# Tuning a minibinder against a SpoU-type methyltransferase

The target is a protein from Myxococcia that contains a SpoU-type tRNA/rRNA methyltransferase domain. The sequence used here may cover only that part of it.

Target sequence: MCFCSQNWLHLILDKPRIIANIAAIARLTTGLQISLHICGPLIFENNDKTKWRASLDYLQHTCIHFHQNIFRCLHVLEKKPWIIEIGSLSTIWESSFQIGDCLILGPEIGHISPQIMQKLSYRKLSIPQPGPIRSLNLAQCASIVTFEAIRQIYNSHTFLP

The starting design is a helical minibinder of 63 residues: SEEVIELAKRVMAENPEVFDPKLSLIDQFFIFLVGMIKKGQKEGIEFSVRFIYNFFLEEIKKR

Folding the sequences together gives this model.
């Protein structure tokens, strides 16, 4: 059974700023056949062709969607998402990720809307970070949280695409 | 998606280098994709990359 439909896991990037991070995450989600949702408004830097080209070899296999903003994205998805946020009391290890879950990663600079943060106040999860650095790179965070979700789902289901 | 197709046609009209035969297919599509992201954001039109890639391939064949 192939999970290449956008139904088995959704990764949502809110206002990502750095094309290299988007490209790395697109390679990850394409390789894992999960849905990637990129939510505007985007600040598009000129001449980052090389970074985008790194991800373009997989265009026919991608499940990548561009949304005007995160509110439009969440309206379409309907399932209540998890927010991955530094410092949350609950960690990704204490979560129960299931097929169809939506995982929100905030921007590299700035914050997810306070309206969204308040609405999802009980659905925040952190990546444990015992060292002195405040935050991990966005693409590193995406990889870590996605594979924890896959580990949990794989233990419940034995098939990956 | 008739809305996405109409947007795509306007993006191609505004970026004729999408059809420059000296460019690789990947470079052509990247020009198109950037135009789609920018104009879609302004107009509130959302799209999937797979859909516009298939549309792009069909349009390149016509030229």
């Amino acid at each position: 059974m192939c999970f290449c439909s956008q139904n088995w896991l959704h990764l949502i990037l809110d206002k990502p700023r750095i094309i290299a991070n988007i490209a790395a995450i697109a390679r990850l989600t394409t390789g894992l056949q999960i849905s990637l949702h990129i939510c505007g408004p985007l600040i598009f830097e000129n001449n980052d062709k090389t970074k985008w080209r790194a991800s373009l070899d997989y265009l026919q296999h991608t499940c990548i969607h561009f949304h005007q903003n995160i509110f439009r994205c969440l309206h379409v998805l309907e399932k209540k998402p998890w927010i991955i946020e530094i410092g949350s009391l609950s960690t990704i290890w204490e979560s129960s990720f299931q097929i169809g879950d939506c995982l929100i990663l905030g921007p590299e600079i700035g914050h997810i809307s306070p309206q969204i943060m308040q609405k999802l106040s009980y659905r925040k999860l952190s990546i444990p970070q015992p060292g002195p650095i405040r935050s991990l790179n966005l693409a590193q965070c995406a990889s870590i949280v996605t594979f924890e979700a896959i580990r949990q789902i794989y233990n419940s289901h034995t098939f990956l695409p | 998606s008739e809305e996405v197709i109409e947007l795509a046609k306007r993006v191609m009209a505004e970026n004729p280098e999408v059809f420059d035969p000296k460019l690789s297919l990947i470079d052509q599509f990247f020009i198109f994709l950037v135009g789609m992201i920018k104009k879609g954001q302004k107009e509130g039109i959302e799209f999937s990359v797979r859909f516009i890639y298939n549309f792009f391939l069909e349009e390149i064949k016509k030229r």

The site on the target spans a loop around P41, a helical stretch from K49 to H61, and a strand from I64 to H67, with Q68 and R72 just beyond. It mixes hydrophobic side chains such as W52, L56, L59 and F66 with positively charged ones. The binder meets it with helix 2, helix 3 and the loop between them.

Every structure and binding effect here is inferred by computation, not observed in an experiment. Each step mutates the parent sequence, meaning the best design so far, and is compared with it.

## 1. Q41G

The binder's Q41, in helix 2, rests against target P41 and hydrogen bonds to the backbone of target L42.

The annotation for Q41G: probably a much worse binder. No reliable bound structure emerges, and the parent sequence stays. Glycine has no side chain to make either contact, and it tends to destabilize helices, so the cost may fall on both the interface and the fold.

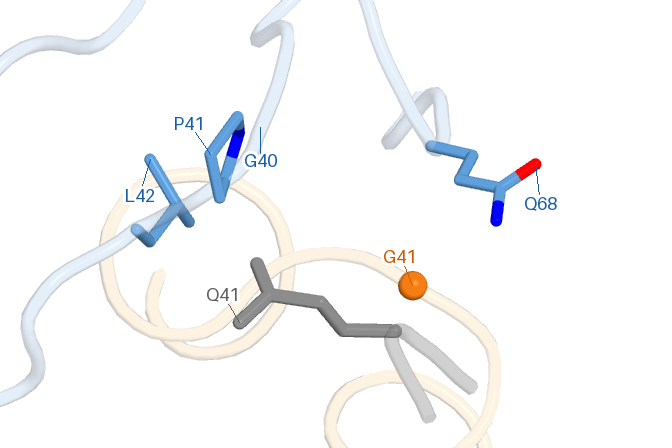
Q41G laid onto the parent's pose near target P41, L42 and Q68, with the old side chain in gray, the new one in orange and target residues in blue. Dashes in these pictures mark polar contacts in a single prediction; a bond that most other predictions lack is treated as absent in the text.

## 2. F29V/V34L/Q41V

All three mutations lie in the binder's helix 2. F29 leans on target L59, V34 grazes target F44, and Q41 contacts target P41 and L42.

Where F29V/V34L/Q41V is made, predicted affinity drops sharply, and the binder cannot be placed with confidence. Valine lacks both phenylalanine's reach and glutamine's hydrogen-bonding amide. Losing Q41 fits step 1, though any of the three could contribute.

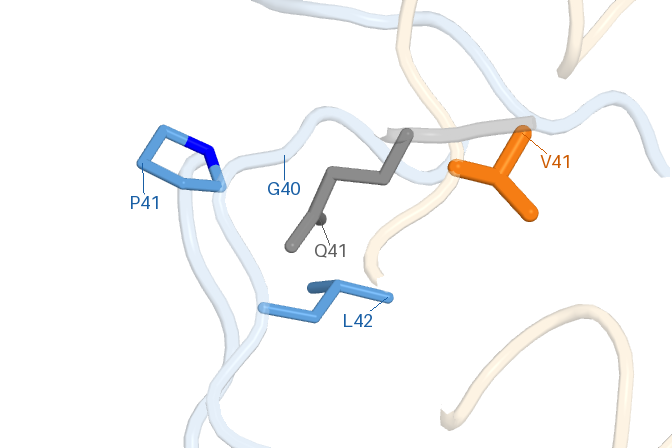
Q41V laid onto the parent's pose beside target G40, P41 and L42.

## 3. D27E/I37L

In helix 2, the binder's D27 forms a salt bridge with target R53, while I37 sits against target F44 and F66.

When you put D27E/I37L into the binder, modelled affinity for the target falls, so neither mutation is kept. L37 retains both aromatic partners, and the binder's G40 and I45 gain backbone hydrogen bonds to target Q68. E27, however, finds no lasting partner. The longer acid may be poorly placed for target R53, although the altered shape at 37 could also matter.

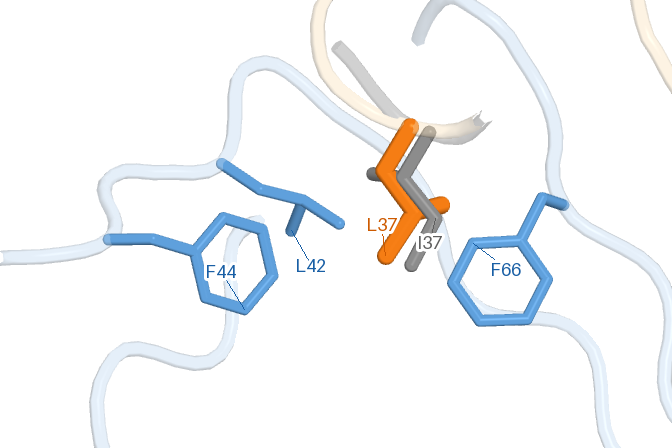
I37L with target L42, F44 and F66.

## 4. K38Q/V49W

The binder's K38, in helix 2, lies against target F44. V49, in helix 3, touches target I64 and F66 and pairs its backbone with that of I64.

K38Q/V49W on the target: probable severe impairment. W49 keeps the backbone pairing and spreads onto target W52, L59 and T62, but Q38 loses touch, and the binder's I26 and D27 both let go of target R53. The bulky indole may shift the whole binder, buying local contacts at the expense of distant ones. The parent sequence stands.

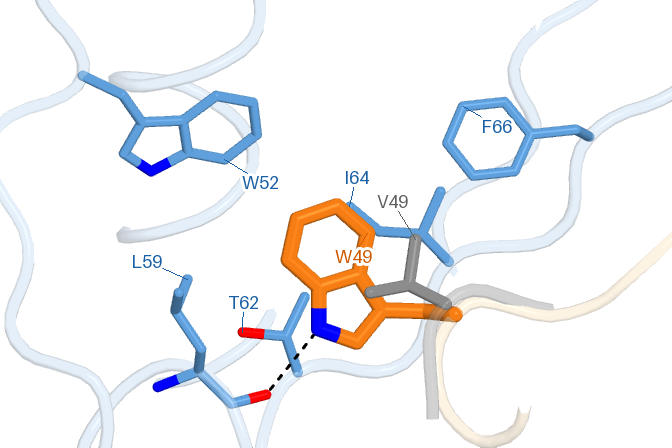
V49W among target W52, L59, T62, I64 and F66.

## 5. F47V

F47 sits in the binder's loop between helices 2 and 3. It packs against target F66, and their backbones share a hydrogen bond.

The annotation for F47V: probably a better binder, and it becomes the parent sequence. V47 preserves both interactions, while neighboring E46 loses its hydrogen bond to the backbone of target Q68. The contacts do not explain the gain, but they suggest that pairing with the target strand does not require a ring here.

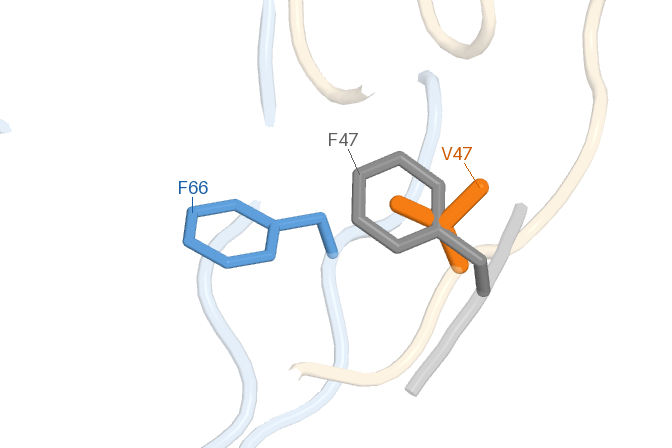
F47V beside target F66.

## 6. I37Y

The binder's I37 occupies the face of helix 2 that meets target F44 and F66.

Where I37Y is made, computed affinity plunges, leaving no trustworthy pose, and isoleucine stays. Tyrosine is longer, more rigid and tipped with a polar hydroxyl. It probably cannot fit the hydrophobic space that a compact side chain fills.

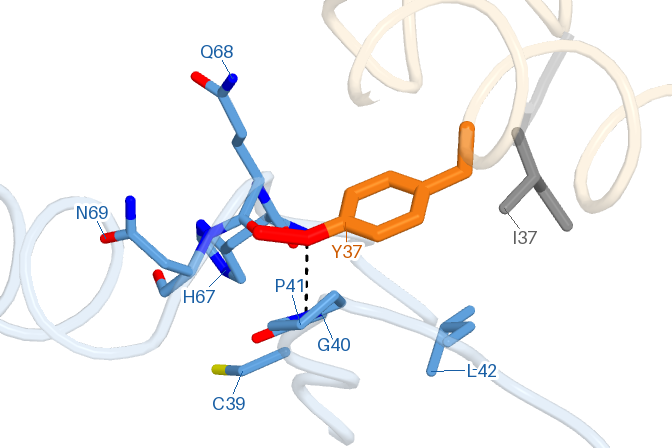
I37Y with target residues including P41, L42, H67 and Q68.

## 7. I37Y/E46D/V47F

Here the mutation at I37, which contacts target F44 and F66, is joined by two in the binder's loop. E46 now hydrogen bonds to target H65 and rests on H67, and V47 pairs with target F66.

When you put I37Y/E46D/V47F into the binder, predicted affinity falls steeply, again without a dependable structure. I37Y does as much alone, so this rejected variant says little about the loop mutations.

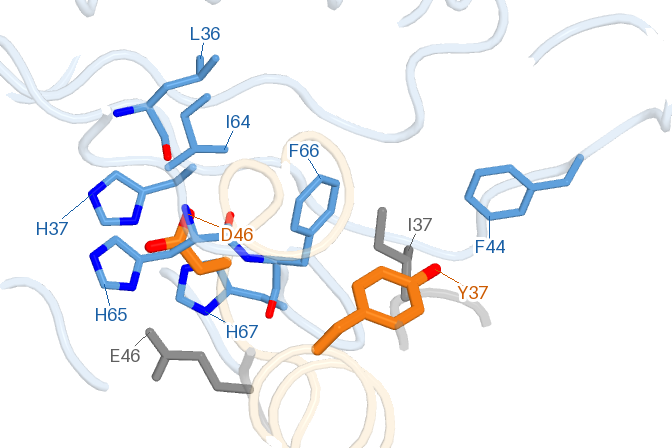
E46D and I37Y laid onto the parent's pose near target F44, H65, F66 and H67.

## 8. I26Q

The binder's I26, early in helix 2, touches target L56 in the current parent sequence.

I26Q on the target: probable wash, so it is not adopted. Q26 only brushes target A54, S55 and L56. Trading a hydrophobic side chain for a polar one at no clear cost suggests that this position lies on the interface's rim.

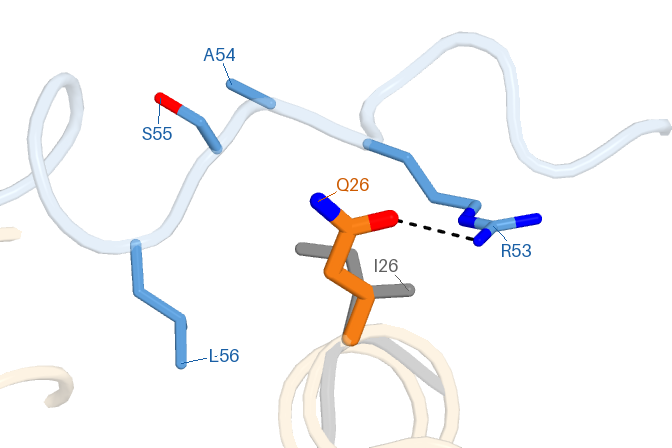
I26Q near target R53, A54, S55 and L56.

## 9. K9R/K22S/I37Y

Neither the binder's K9, in helix 1, nor K22, in a loop, makes sustained contact with the target. I37 lies against target F44 and F66.

The annotation for K9R/K22S/I37Y: probably a far worse binder. It has no convincing pose and is dropped. The tyrosine is the likely cause, given step 6, and the mutations away from the interface do not rescue it.

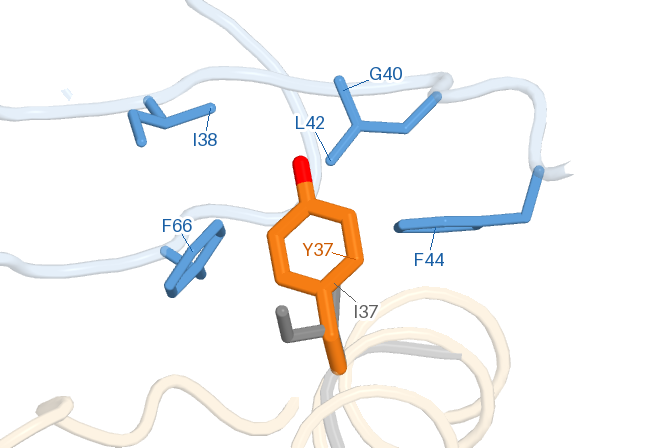
I37Y laid onto the parent's pose near target L42, F44 and F66.

## 10. E46D

The binder's loop residue E46 hydrogen bonds to target H65 and leans on H67.

Where E46D is made, predicted affinity is essentially preserved, and the parent sequence is unchanged. D46 packs against target F66 and H67, hydrogen bonds to H67 and the Q68 backbone, and forms a salt bridge with R72. Those contacts bring no clear gain, perhaps because exposed polar groups must give up water to make them.

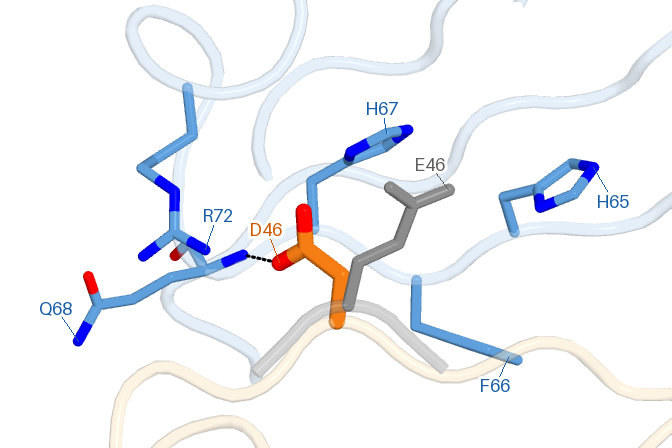
E46D with target H65, F66, H67, Q68 and R72.

## 11. I26Q/E46D/V47F

The binder's I26 touches target L56, E46 contacts target H65 and H67, and V47 pairs with target F66. V47F restores the starting residue.

When you put I26Q/E46D/V47F into the binder, modelled affinity rises, and all three mutations enter the parent sequence. Q26 packs against target L56 and hydrogen bonds to the R53 backbone. D46 engages target H67, Q68 and R72, while F47 keeps the pairing with F66.

I26Q and E46D are each neutral alone, and valine beats phenylalanine in step 5. The effects therefore seem to depend on one another, and no single mutation can claim the gain.

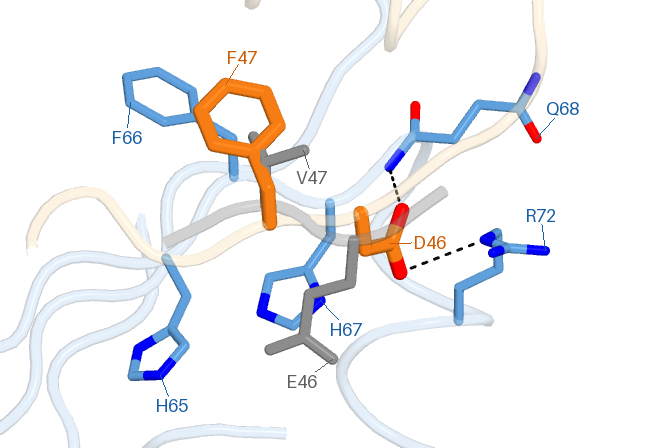
E46D and V47F along target H65, F66, H67, Q68 and R72.

## 12. K42L/D46G/F47Y

The binder's K42, in helix 2, just reaches target Q68. In the loop, D46 contacts target H67, Q68 and R72, and F47 pairs with target F66.

K42L/D46G/F47Y on the target: probable impairment, so the parent sequence stays. Y47 behaves like phenylalanine and L42 makes no persistent contact. G46 merely skims target F66 and H67. Losing the acid's hydrogen bonds and salt bridge is a plausible cause, as is a floppier loop, though D46G is not tested alone.

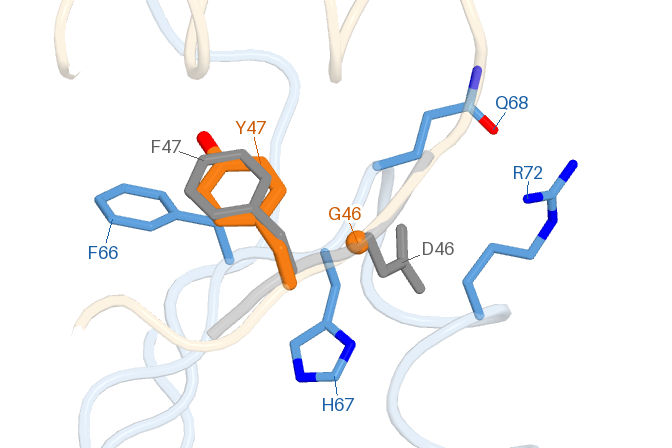
F47Y and D46G near target F66, H67, Q68 and R72.

## 13. K22S/F30G/V49K

The binder's K22 has no regular partner on the target. F30, in helix 2, packs against target K49 and W52, and V49 sits on target I64 and F66.

The annotation for K22S/F30G/V49K: probably a much worse binder, and it is discarded. S22 stays out of contact, and G30 scarcely reaches target R53. The binder's new K49 keeps the backbone pairing with target I64 but leaves F66, and F29 loses target L59. Stripping one hydrophobic side chain and charging another likely undermines the center of the interface.

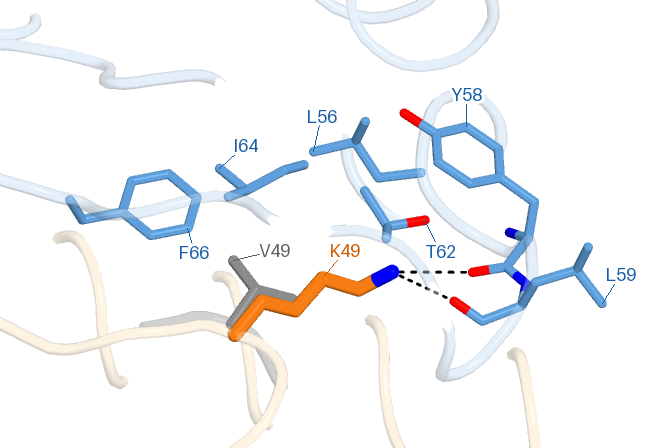
V49K among target L56, Y58, L59, T62, I64 and F66.

## 14. Q26N/F30R/F47N

The binder's Q26 contacts target L56 and the R53 backbone, F30 lies against target K49 and W52, and F47 pairs with target F66.

Where Q26N/F30R/F47N is made, expected affinity collapses, no credible complex forms in the model, and the parent sequence remains. R30 would bring positive charge close to target K49 and R53, while N47 would offer a polar group to the F66 ring. Either could hurt, and the shorter N26 may add to it.

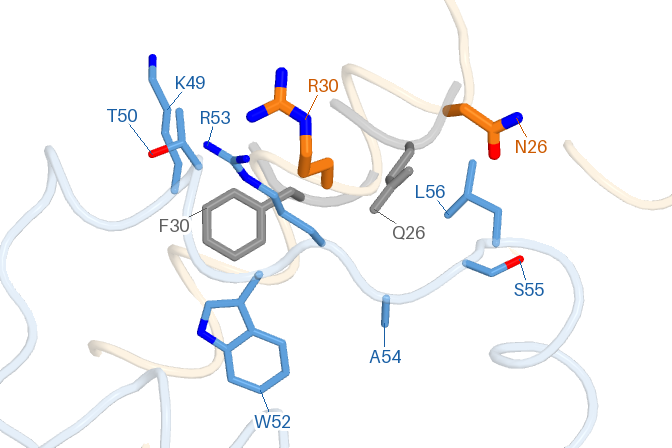
F30R and Q26N laid onto the parent's pose near target K49, W52, R53 and L56.

## 15. I31Q/K42Q/D46E

In the binder's helix 2, I31 makes no stable target contact and K42 grazes target Q68. Loop residue D46 engages target H67, Q68 and R72.

When you put I31Q/K42Q/D46E into the binder, predicted affinity falls, and the mutations are left behind. Q31 brushes target K49, and Q42 loses contact. E46 keeps the R72 salt bridge and the Q68 backbone bond, but not the hydrogen bond to H67. That may matter, yet the two acids are about equal in step 10, so the cause remains uncertain.

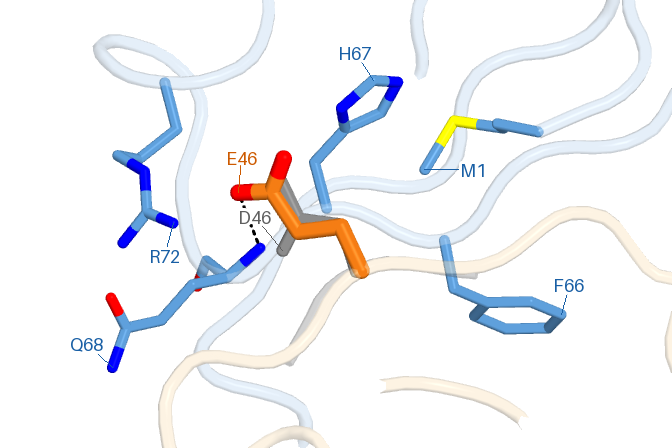
D46E with target F66, H67, Q68 and R72.

## 16. F30L/I45V

The binder's F30, in helix 2, packs against target K49 and W52. I45, in the loop, has no consistent contact with the target.

F30L/I45V on the target: probable improvement, and both mutations are kept. L30 nestles against target W52, R53 and L56, while V45 stays out of contact. The binder's V34 now reaches target K49, R50 reaches Q60, and I37 trades F44 for W52. A smaller hydrophobic side chain may let helix 2 settle more snugly, although an indirect effect of I45V cannot be excluded.

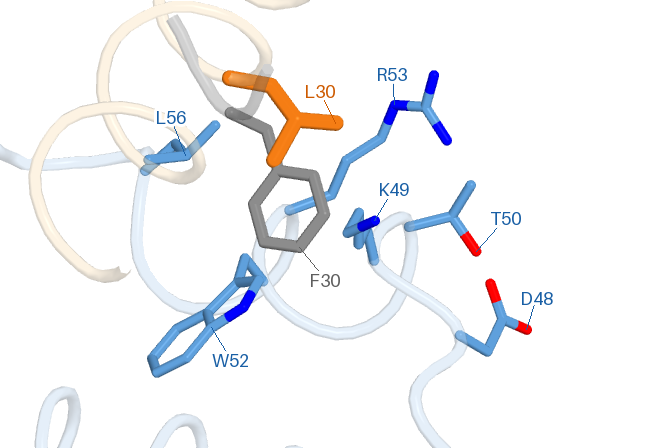
F30L with target residues including K49, W52, R53 and L56.

## The resulting design

The best design overall comes from step 16 and differs from the start by I26Q/F30L/I45V/E46D. It is predicted to bind far better than the starting design, with a confidently modelled interface.

Final sequence: SEEVIELAKRVMAENPEVFDPKLSLQDQFLIFLVGMIKKGQKEGVDFSVRFIYNFFLEEIKKR

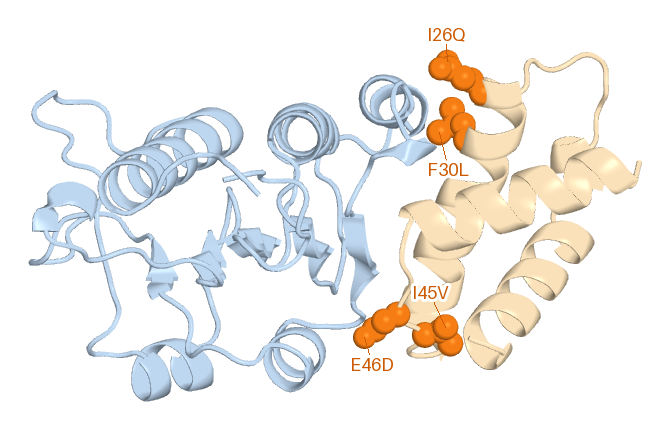
The final complex, with the target in pale blue, the binder in pale orange and the side chains that differ from the start as orange spheres.

## What this target wants from a binder

The predictions favor a well-fitted hydrophobic center. The binder's F29, L30, I37, V49 and Y53 together cover target W52, L56, L59, I64 and F66. Position 30 does best with leucine, tested alongside I45V, while 37 favors isoleucine and 49 valine. Binder positions 47 and 49 also pair their backbones with the target strand, and 47 can carry valine or phenylalanine depending on the surrounding sequence.

Around that center, the models favor acids facing the target's arginines: D27 for R53, and an acid at 46 for R72, with aspartate also bonding to H67. Glutamine at binder position 41 suits the target's P41 loop, and the binder's R50 hydrogen bonds to the backbone of target T62. Position 26 tolerates isoleucine or glutamine.

The clearest thing to avoid is tyrosine at 37, along with glycine at 41. Variants with glycine or arginine at 30, tryptophan or lysine at 49, or glycine at 46 are also predicted to bind more weakly, though always in company with other mutations. Throughout, a side chain that fits its space appears to count for more than one that simply touches more of the target.